A nanobody against H/ACA ribonucleoprotein complex subunit 2

The starting design is a 125-residue nanobody that rests against its target, H/ACA ribonucleoprotein complex subunit 2, using all three CDR loops and part of its framework.

Target sequence: MRYSNDTDCNSKIFPLAEKELQNKLIEFVQQAQQNGFVKKGANEATKALNRGKADIVIIAADTKPIEIVLHLPILCEDKNVPYVFVGSKAALGRACGVSRDVIAVAIINDKGKSAPSVETMKDEIEKLLF

Starting nanobody: QVQLVETGGGLVQTGGSLRLSCKASGRTSNIYRMGWFRQAPGKERDFVAKIRVGDGSITYADSVKGRFTISRDNASNMVYLLMNNLKPEDTAVYYCAAAAFVEDGNTPEVLEIYWGQGTQVTVSS

Predicted complex (target, then binder):
């Protein structure tokens, strides 16, 4: 992962996954959805975070207005949960298996079980969060 | 709002060790993560290591795992990078970084990354 010494990391949309990582994230969401580890929507992600069930939060950067998801980064930081923005709510919706846009998802743990490859994905995202 | 000052850089031979220090000052209560990046000439700044303030969890870049150790002294707002078994490819300017949310008039709050001035590490053959 590359970092520049410009002001990009001070934007409302941080961290934003680069193309290669976005593809990995979309595939990861598809796998997690197939195994029942996805909560869809900003409200559902908020609930998962408050309940201590969220392992990763993924947020769509093209959410309009963006303000409706901006509480999620702060909440994730308070709960020590990795989070990342991806470019397309439409792509996130398709990864979740629905025909509508999805502006945020939480990847959850349930009854001591976690989504496949979740630890590898956490490590990738943690490097971006710095 | 947050100032970071690195010390401890220098010239060292391959296989040697250095310990970098970073002092955070100013509005430090809003810091969520601290860490280290490095930038070799002509390259982009690369992640090295970080520590979460909240639970102390640590992440390393693969290239330094097992050789570098990050630690933090909460009481003094110091973060350290102990670099062992140094290699010529570790030569870079090393930057301390802190991630903090800005409170002064931004609504909603925005995560900002604060950077130190950098300290040069040179590893000779």
């Amino acid at each position: 992962m590359r970092y520049s010494n410009d002001t990009d990391c001070n934007s409302k949309i941080f961290p934003l996954a680069e193309k290669e990582l976005q593809n990995k994230l979309i595939e990861f969401v598809q796998q997690a959805q197939q195994n029942g580890f996805v909560k869809k929507g900003a409200n559902e992600a908020t609930k998962a975070l408050n309940r201590g069930k969220a392992d990763i939060v993924i947020i769509a950067a093209d959410t309009k207005p963006i303000e409706i998801v901006l509480h999620l980064p702060i909440l994730c930081e308070d709960k020590n949960v990795p989070y990342v923005f991806v470019g397309s709510k439409a792509a996130l919706g398709r990864a979740c298996g629905v025909s509508r846009d999805v502006i945020a998802v939480a990847i959850i743990n349930d009854k001591g079980k976690s989504a496949p490859s979740v630890e590898t994905m956490k490590d990738e995202i943690e490097k971006l969060l710095f | 709002q947050v100032q970071l000052v690195e010390t401890g850089g220098g010239l060292v031979q391959t296989g040697g060790s250095l310990r970098l220090s970073c002092k955070a000052s100013g509005r430090t209560s809003n810091i969520y993560r601290m860490g280290w990046f490095r930038q070799a000439p002509g390259k982009e700044r690369d992640f090295v290591a970080k520590i979460r303030v909240g639970d102390g969890s640590i992440t390393y870049a693969d290239s330094v795992k097992g050789r570098f150790t990050i630690s933090r002294d909460n009481a003094s707002n110091m973060v350290y990078l102990l670099m062992n078994n140094l290699k010529p490819e570790d030569t870079a300017v090393y930057y301390c970084a802190a991630a903090a949310f800005v409170e002064d008039g931004n609504t909603p709050e925005v995560l900002e990354i604060y950077w130190g001035q950098g300290t040069q590490v040179t590893v000779s053959s």

CDR1 and CDR2 bring positive charges to the target's helical residues E77 and E126. CDR3 lies across target L70, P73, I74 and F14, while framework aromatics meet target Y3 and the terminal F130. Numbering is sequential along each chain and follows no antibody scheme. Nothing here has been assayed: all structures and effects on binding are a model's predictions. Each step mutates the parent, the best design so far.

The first step is R52->I in CDR2, where the arginine forms salt bridges with target E77 and E126 and touches N80. Built from the parent, the variant is predicted to be a much weaker binder. It cannot be placed reliably, but isoleucine's inability to pair with either glutamate is a likely cause.

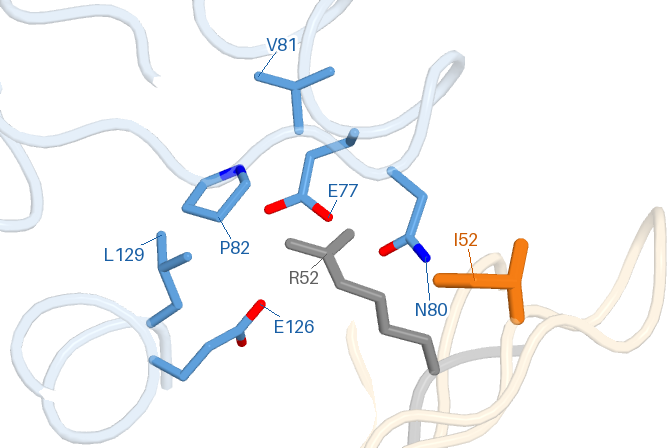
R52->I near target E77, N80 and E126, with the old side chain gray, the new one orange and target residues blue. Throughout, dashed lines are the polar contacts of just the one model drawn; the text goes by what most predictions agree on, which may be fewer bonds.

K50->S replaces a CDR2 lysine that bonds to both the side chain and backbone of target E126 and leans on F130. The predicted outcome for engagement is a large loss. No dependable structure emerges; serine probably lacks the reach and charge to hold that glutamate.

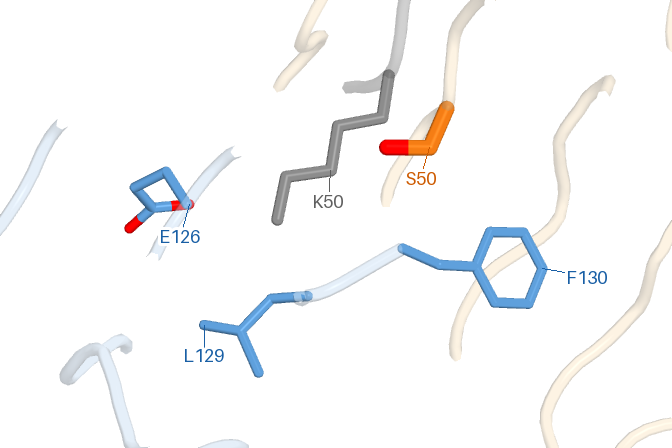
K50->S beside target E126, L129 and F130.

In CDR3, F101->Q comes with E109->P. The phenylalanine covers target P73, I74 and E77, while the glutamate grazes I74. Following these mutations, the modelled complex is about equally stable, and the parent stays. Q101 retains only target I74, and binder P108 leaves target L70. Binder L111 gains target E77, which may compensate.

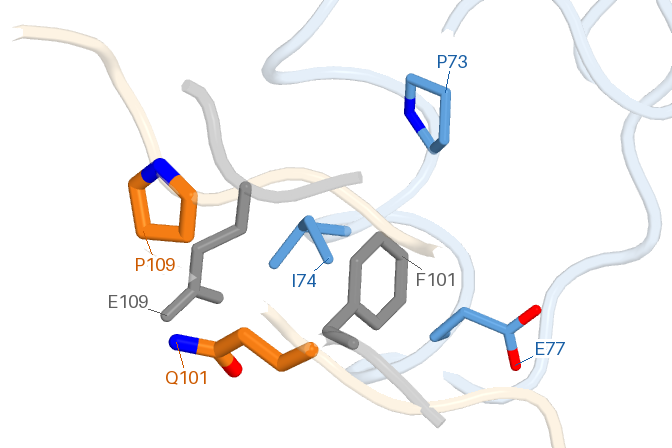
F101->Q and E109->P with target P73, I74 and E77.

Next are R33->M and G54->Q. R33, in CDR1, pairs with target E77, bonds to the L129 backbone and rests on L129 and F130; G54 just brushes target N80. This variant is expected to bind far more weakly, and its placement is uncertain. Losing the arginine's network seems the likelier cause, though neither mutation is tested alone.

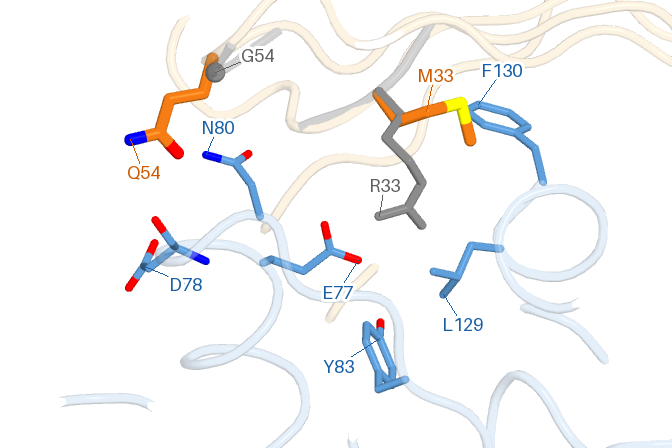
R33->M and G54->Q, laid onto the parent's pose, near target E77, N80, L129 and F130.

D55->Q and E112->D alter an aspartate lying against target N80 and a glutamate skimming target N10. The computed result is a loss of binding. Without a trustworthy pose, contacts cannot explain it.

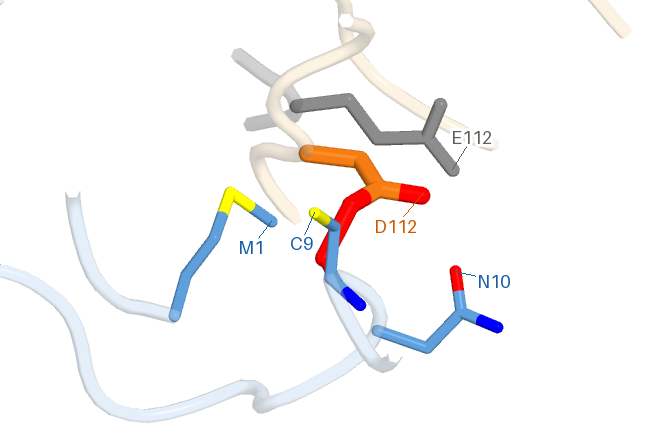
E112->D near target M1, C9 and N10.

R52->Q revisits the arginine between target E77 and E126, alongside V110->M at a valine that hardly reaches target N10, S11 and K12. Afterward, the complex is predicted to be less stable, with no settled arrangement. Glutamine is polar but neutral, so the missing charge may again matter, although the methionine could contribute.

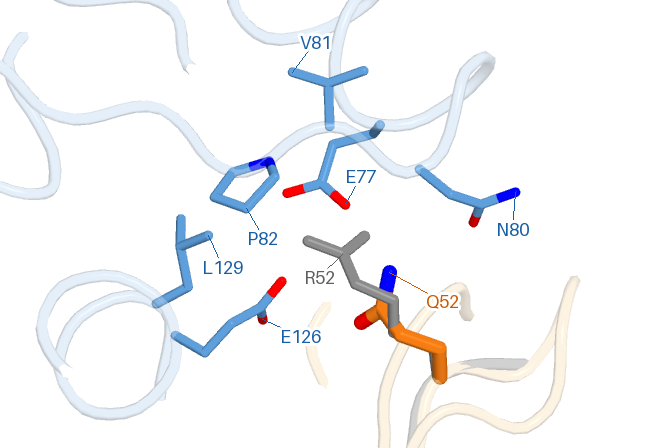
R52->Q, laid onto the parent's pose, near target E77, N80 and E126.

E109->Y changes the CDR3 glutamate at the edge of target I74. The variant is the stronger predicted binder and becomes the parent. Y109 lies against that isoleucine, where an aromatic ring plausibly suits the hydrophobic surface better than a carboxylate. Elsewhere, binder R33 gains a salt bridge to target E126, binder R52 loses its bridge to target E77, and binder F47 moves from target K127 to M1.

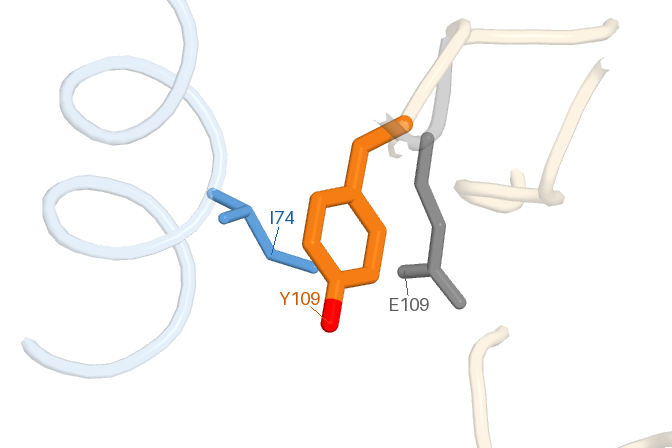
E109->Y beside target I74.

A99->R and P108->R put two arginines into CDR3. In the parent, A99 touches target F130 and P108 has no consistent partner. The effect on predicted engagement is a large improvement, and both are carried forward. The nanobody shifts: R99 spans target F14 and F130, R108 meets target E67, and binder L111 settles on target P73 and I74. Arginine's long chain and flat, charged tip suit aromatic rings as well as acids, so either mutation could be responsible.

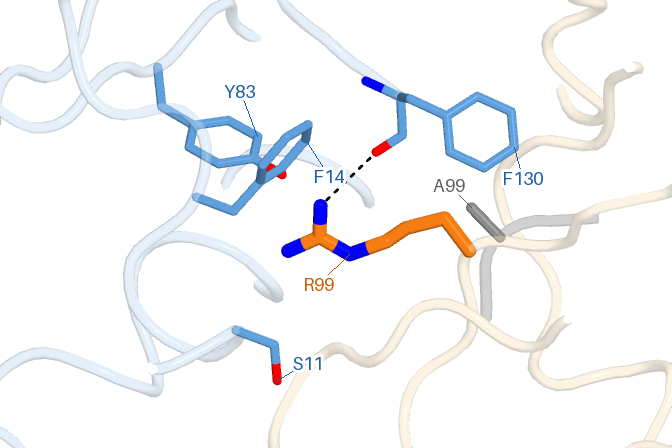
A99->R among target S11, F14, Y83 and F130.

L111->F and I113->S follow, changing the leucine on target P73 and I74 and the isoleucine on target F130. With them, the modelled complex is far less stable. F111 keeps the same partners, but S113 scarcely reaches target F130, the pose moves, and binder Y32 lets go of target D78. Serine may leave a hydrophobic gap, or the larger ring may displace the loop.

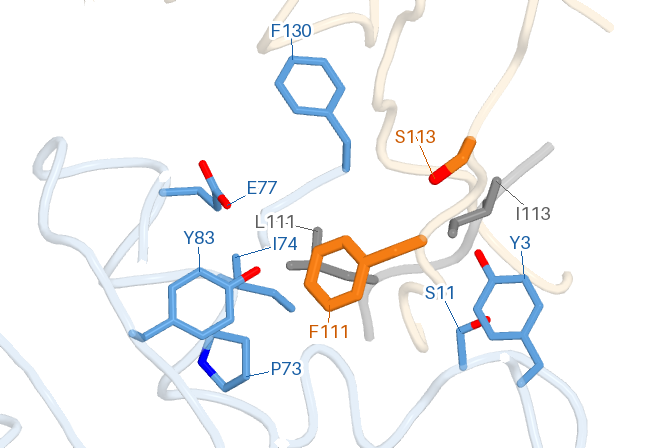
L111->F and I113->S with target P73, I74 and F130.

Y32->T is paired with D104->K. The CDR1 tyrosine rests on target E77 and D78 and hydrogen-bonds to the latter, while the CDR3 aspartate pairs with target K12. Compared with the parent, this is the weaker predicted binder. T32 touches only target E77, and K104 finds no lasting contact. Threonine is probably too short for the hydrogen bond, and the charge reversal removes a salt bridge; either could be costly.

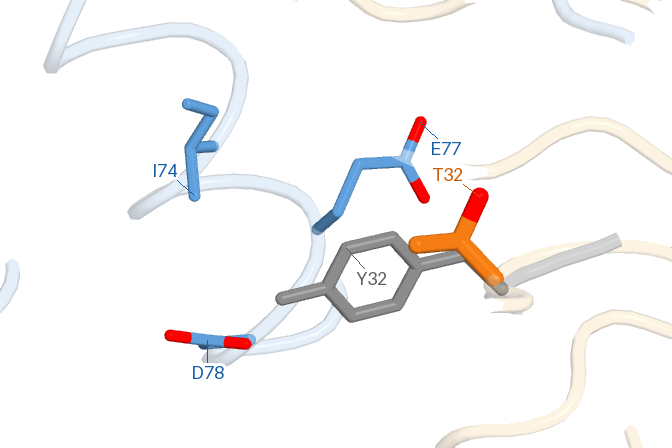
Y32->T near target I74, E77 and D78.

V102->R and V110->F replace two CDR3 valines, the first without a regular partner and the second against target K12 and L70. The computed outcome is improved binding, making this the new parent. F110 keeps both neighbors, R102 makes no persistent contact, and binder E44 picks up target S4. The ring may cover the leucine and the lysine's carbon chain more fully, but its effect cannot be separated from the arginine's.

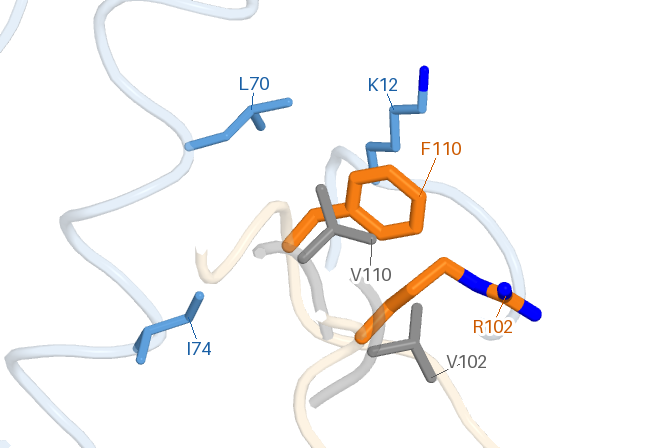
V110->F and V102->R with target K12, L70 and I74.

Y32->K and I113->L change the tyrosine on target E77 and D78 and the isoleucine now touching target N10 and F130. Following the pair, predicted stability of the complex falls sharply. Yet K32 forms a salt bridge with target D78, and L113 contacts target C9 and F130 and makes a backbone hydrogen bond to N10. The cost may lie elsewhere, as binder F110 and L111 lose target L70 and I74, respectively.

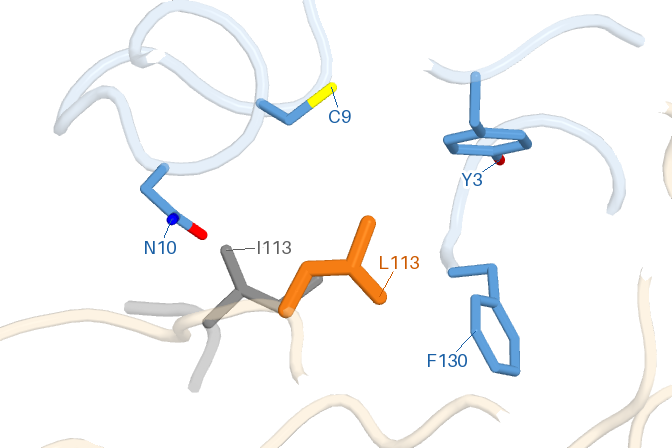
I113->L among target Y3, C9, N10 and F130.

M34->L alters a CDR1 residue glancing off target F130, and L111->P the leucine on target P73 and I74. The resulting nanobody is expected to bind much more weakly. L34 stays marginal, P111 trades the helix for target F14, and binder F110 loses target L70. Proline's short, rigid ring may reshape CDR3, though the mutations are not separated.

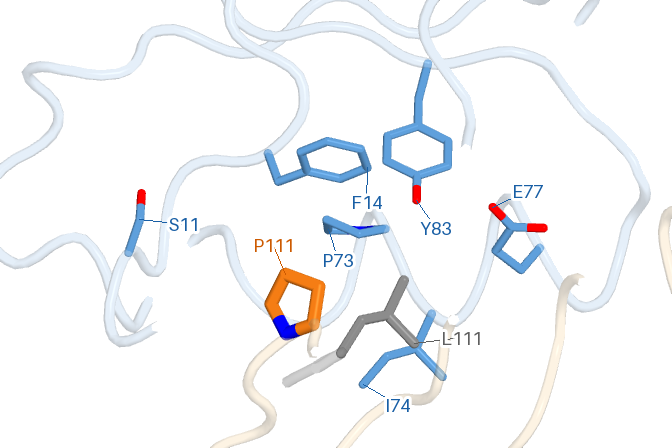
L111->P near target F14, P73 and I74.

Y32->R comes with R99->A. The tyrosine holds target E77 and D78, while R99 lies on target F14 and F130 and bonds to the backbones of C9 and F130. For modelled engagement, the result is a large loss. R32 pairs with target D78, but the pose shifts and binder R108 loses the bridge it has to that aspartate in the parent. A99 retains only its packing on target F130. Both the shortened side chain and competition for the aspartate could contribute.

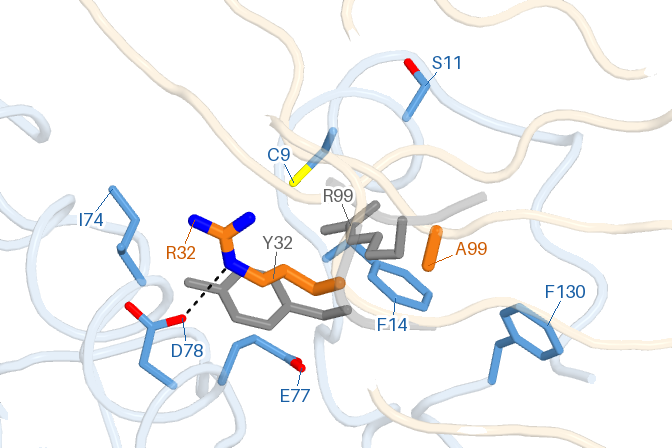
Y32->R and R99->A with target C9, F14, E77, D78 and F130.

R52->H and R99->H replace the arginine paired with target E126 and the one holding target C9, F14 and F130. With two histidines, the complex is predicted to be far less stable. H52 only grazes target E77, and H99 keeps the aromatic contacts without the backbone bonds. Shorter and mostly neutral, histidine appears a poor substitute at one or both sites.

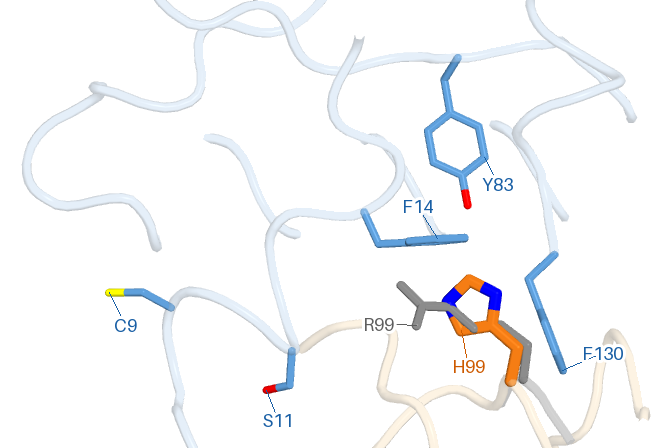
R99->H among target C9, F14 and F130.

The best design overall carries A99->R, V102->R, P108->R, E109->Y and V110->F. It has a confidently modelled interface and is predicted to bind far better than the start.

Final nanobody: QVQLVETGGGLVQTGGSLRLSCKASGRTSNIYRMGWFRQAPGKERDFVAKIRVGDGSITYADSVKGRFTISRDNASNMVYLLMNNLKPEDTAVYYCAARAFREDGNTRYFLEIYWGQGTQVTVSS

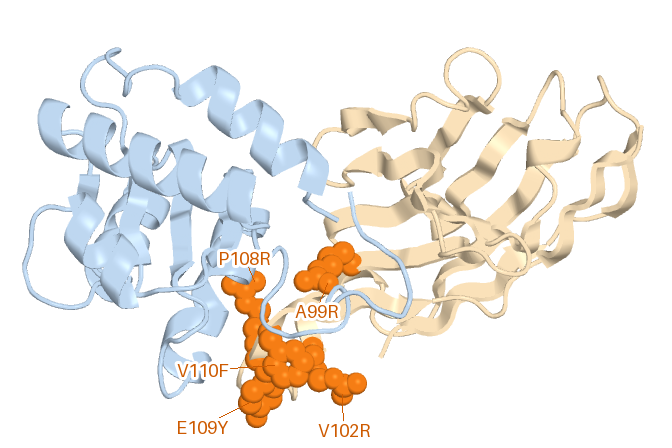
The final complex, with the target pale blue, the binder pale orange and side chains that differ from the start as orange spheres.

Against this target, the predictions favor long, positive side chains at binder positions 33, 50 and 52, facing target E77, E126 and the chain's end. Single mutations support this at 50 and 52. They also favor the arginine pair at binder 99 and 108, the first reaching target F14, F130 and nearby backbone, the second ending up on target I74 and D78.

Around these charges, the preferred binder is aromatic or hydrophobic. Its F110 and L111 cover target L70, P73 and I74, its F37 and I113 meet target F130, and its Y32 bonds to target D78. Tyrosine at binder 109 helps when introduced, though it is not among the final design's main contacts, and binder 101 appears more tolerant.

The predictions argue against shortening or neutralizing the basic residues, and against assuming that any new salt bridge helps. Every variant replacing binder Y32, L111 or I113 fares worse, although each carries two mutations, so the case for keeping any one of them is less direct.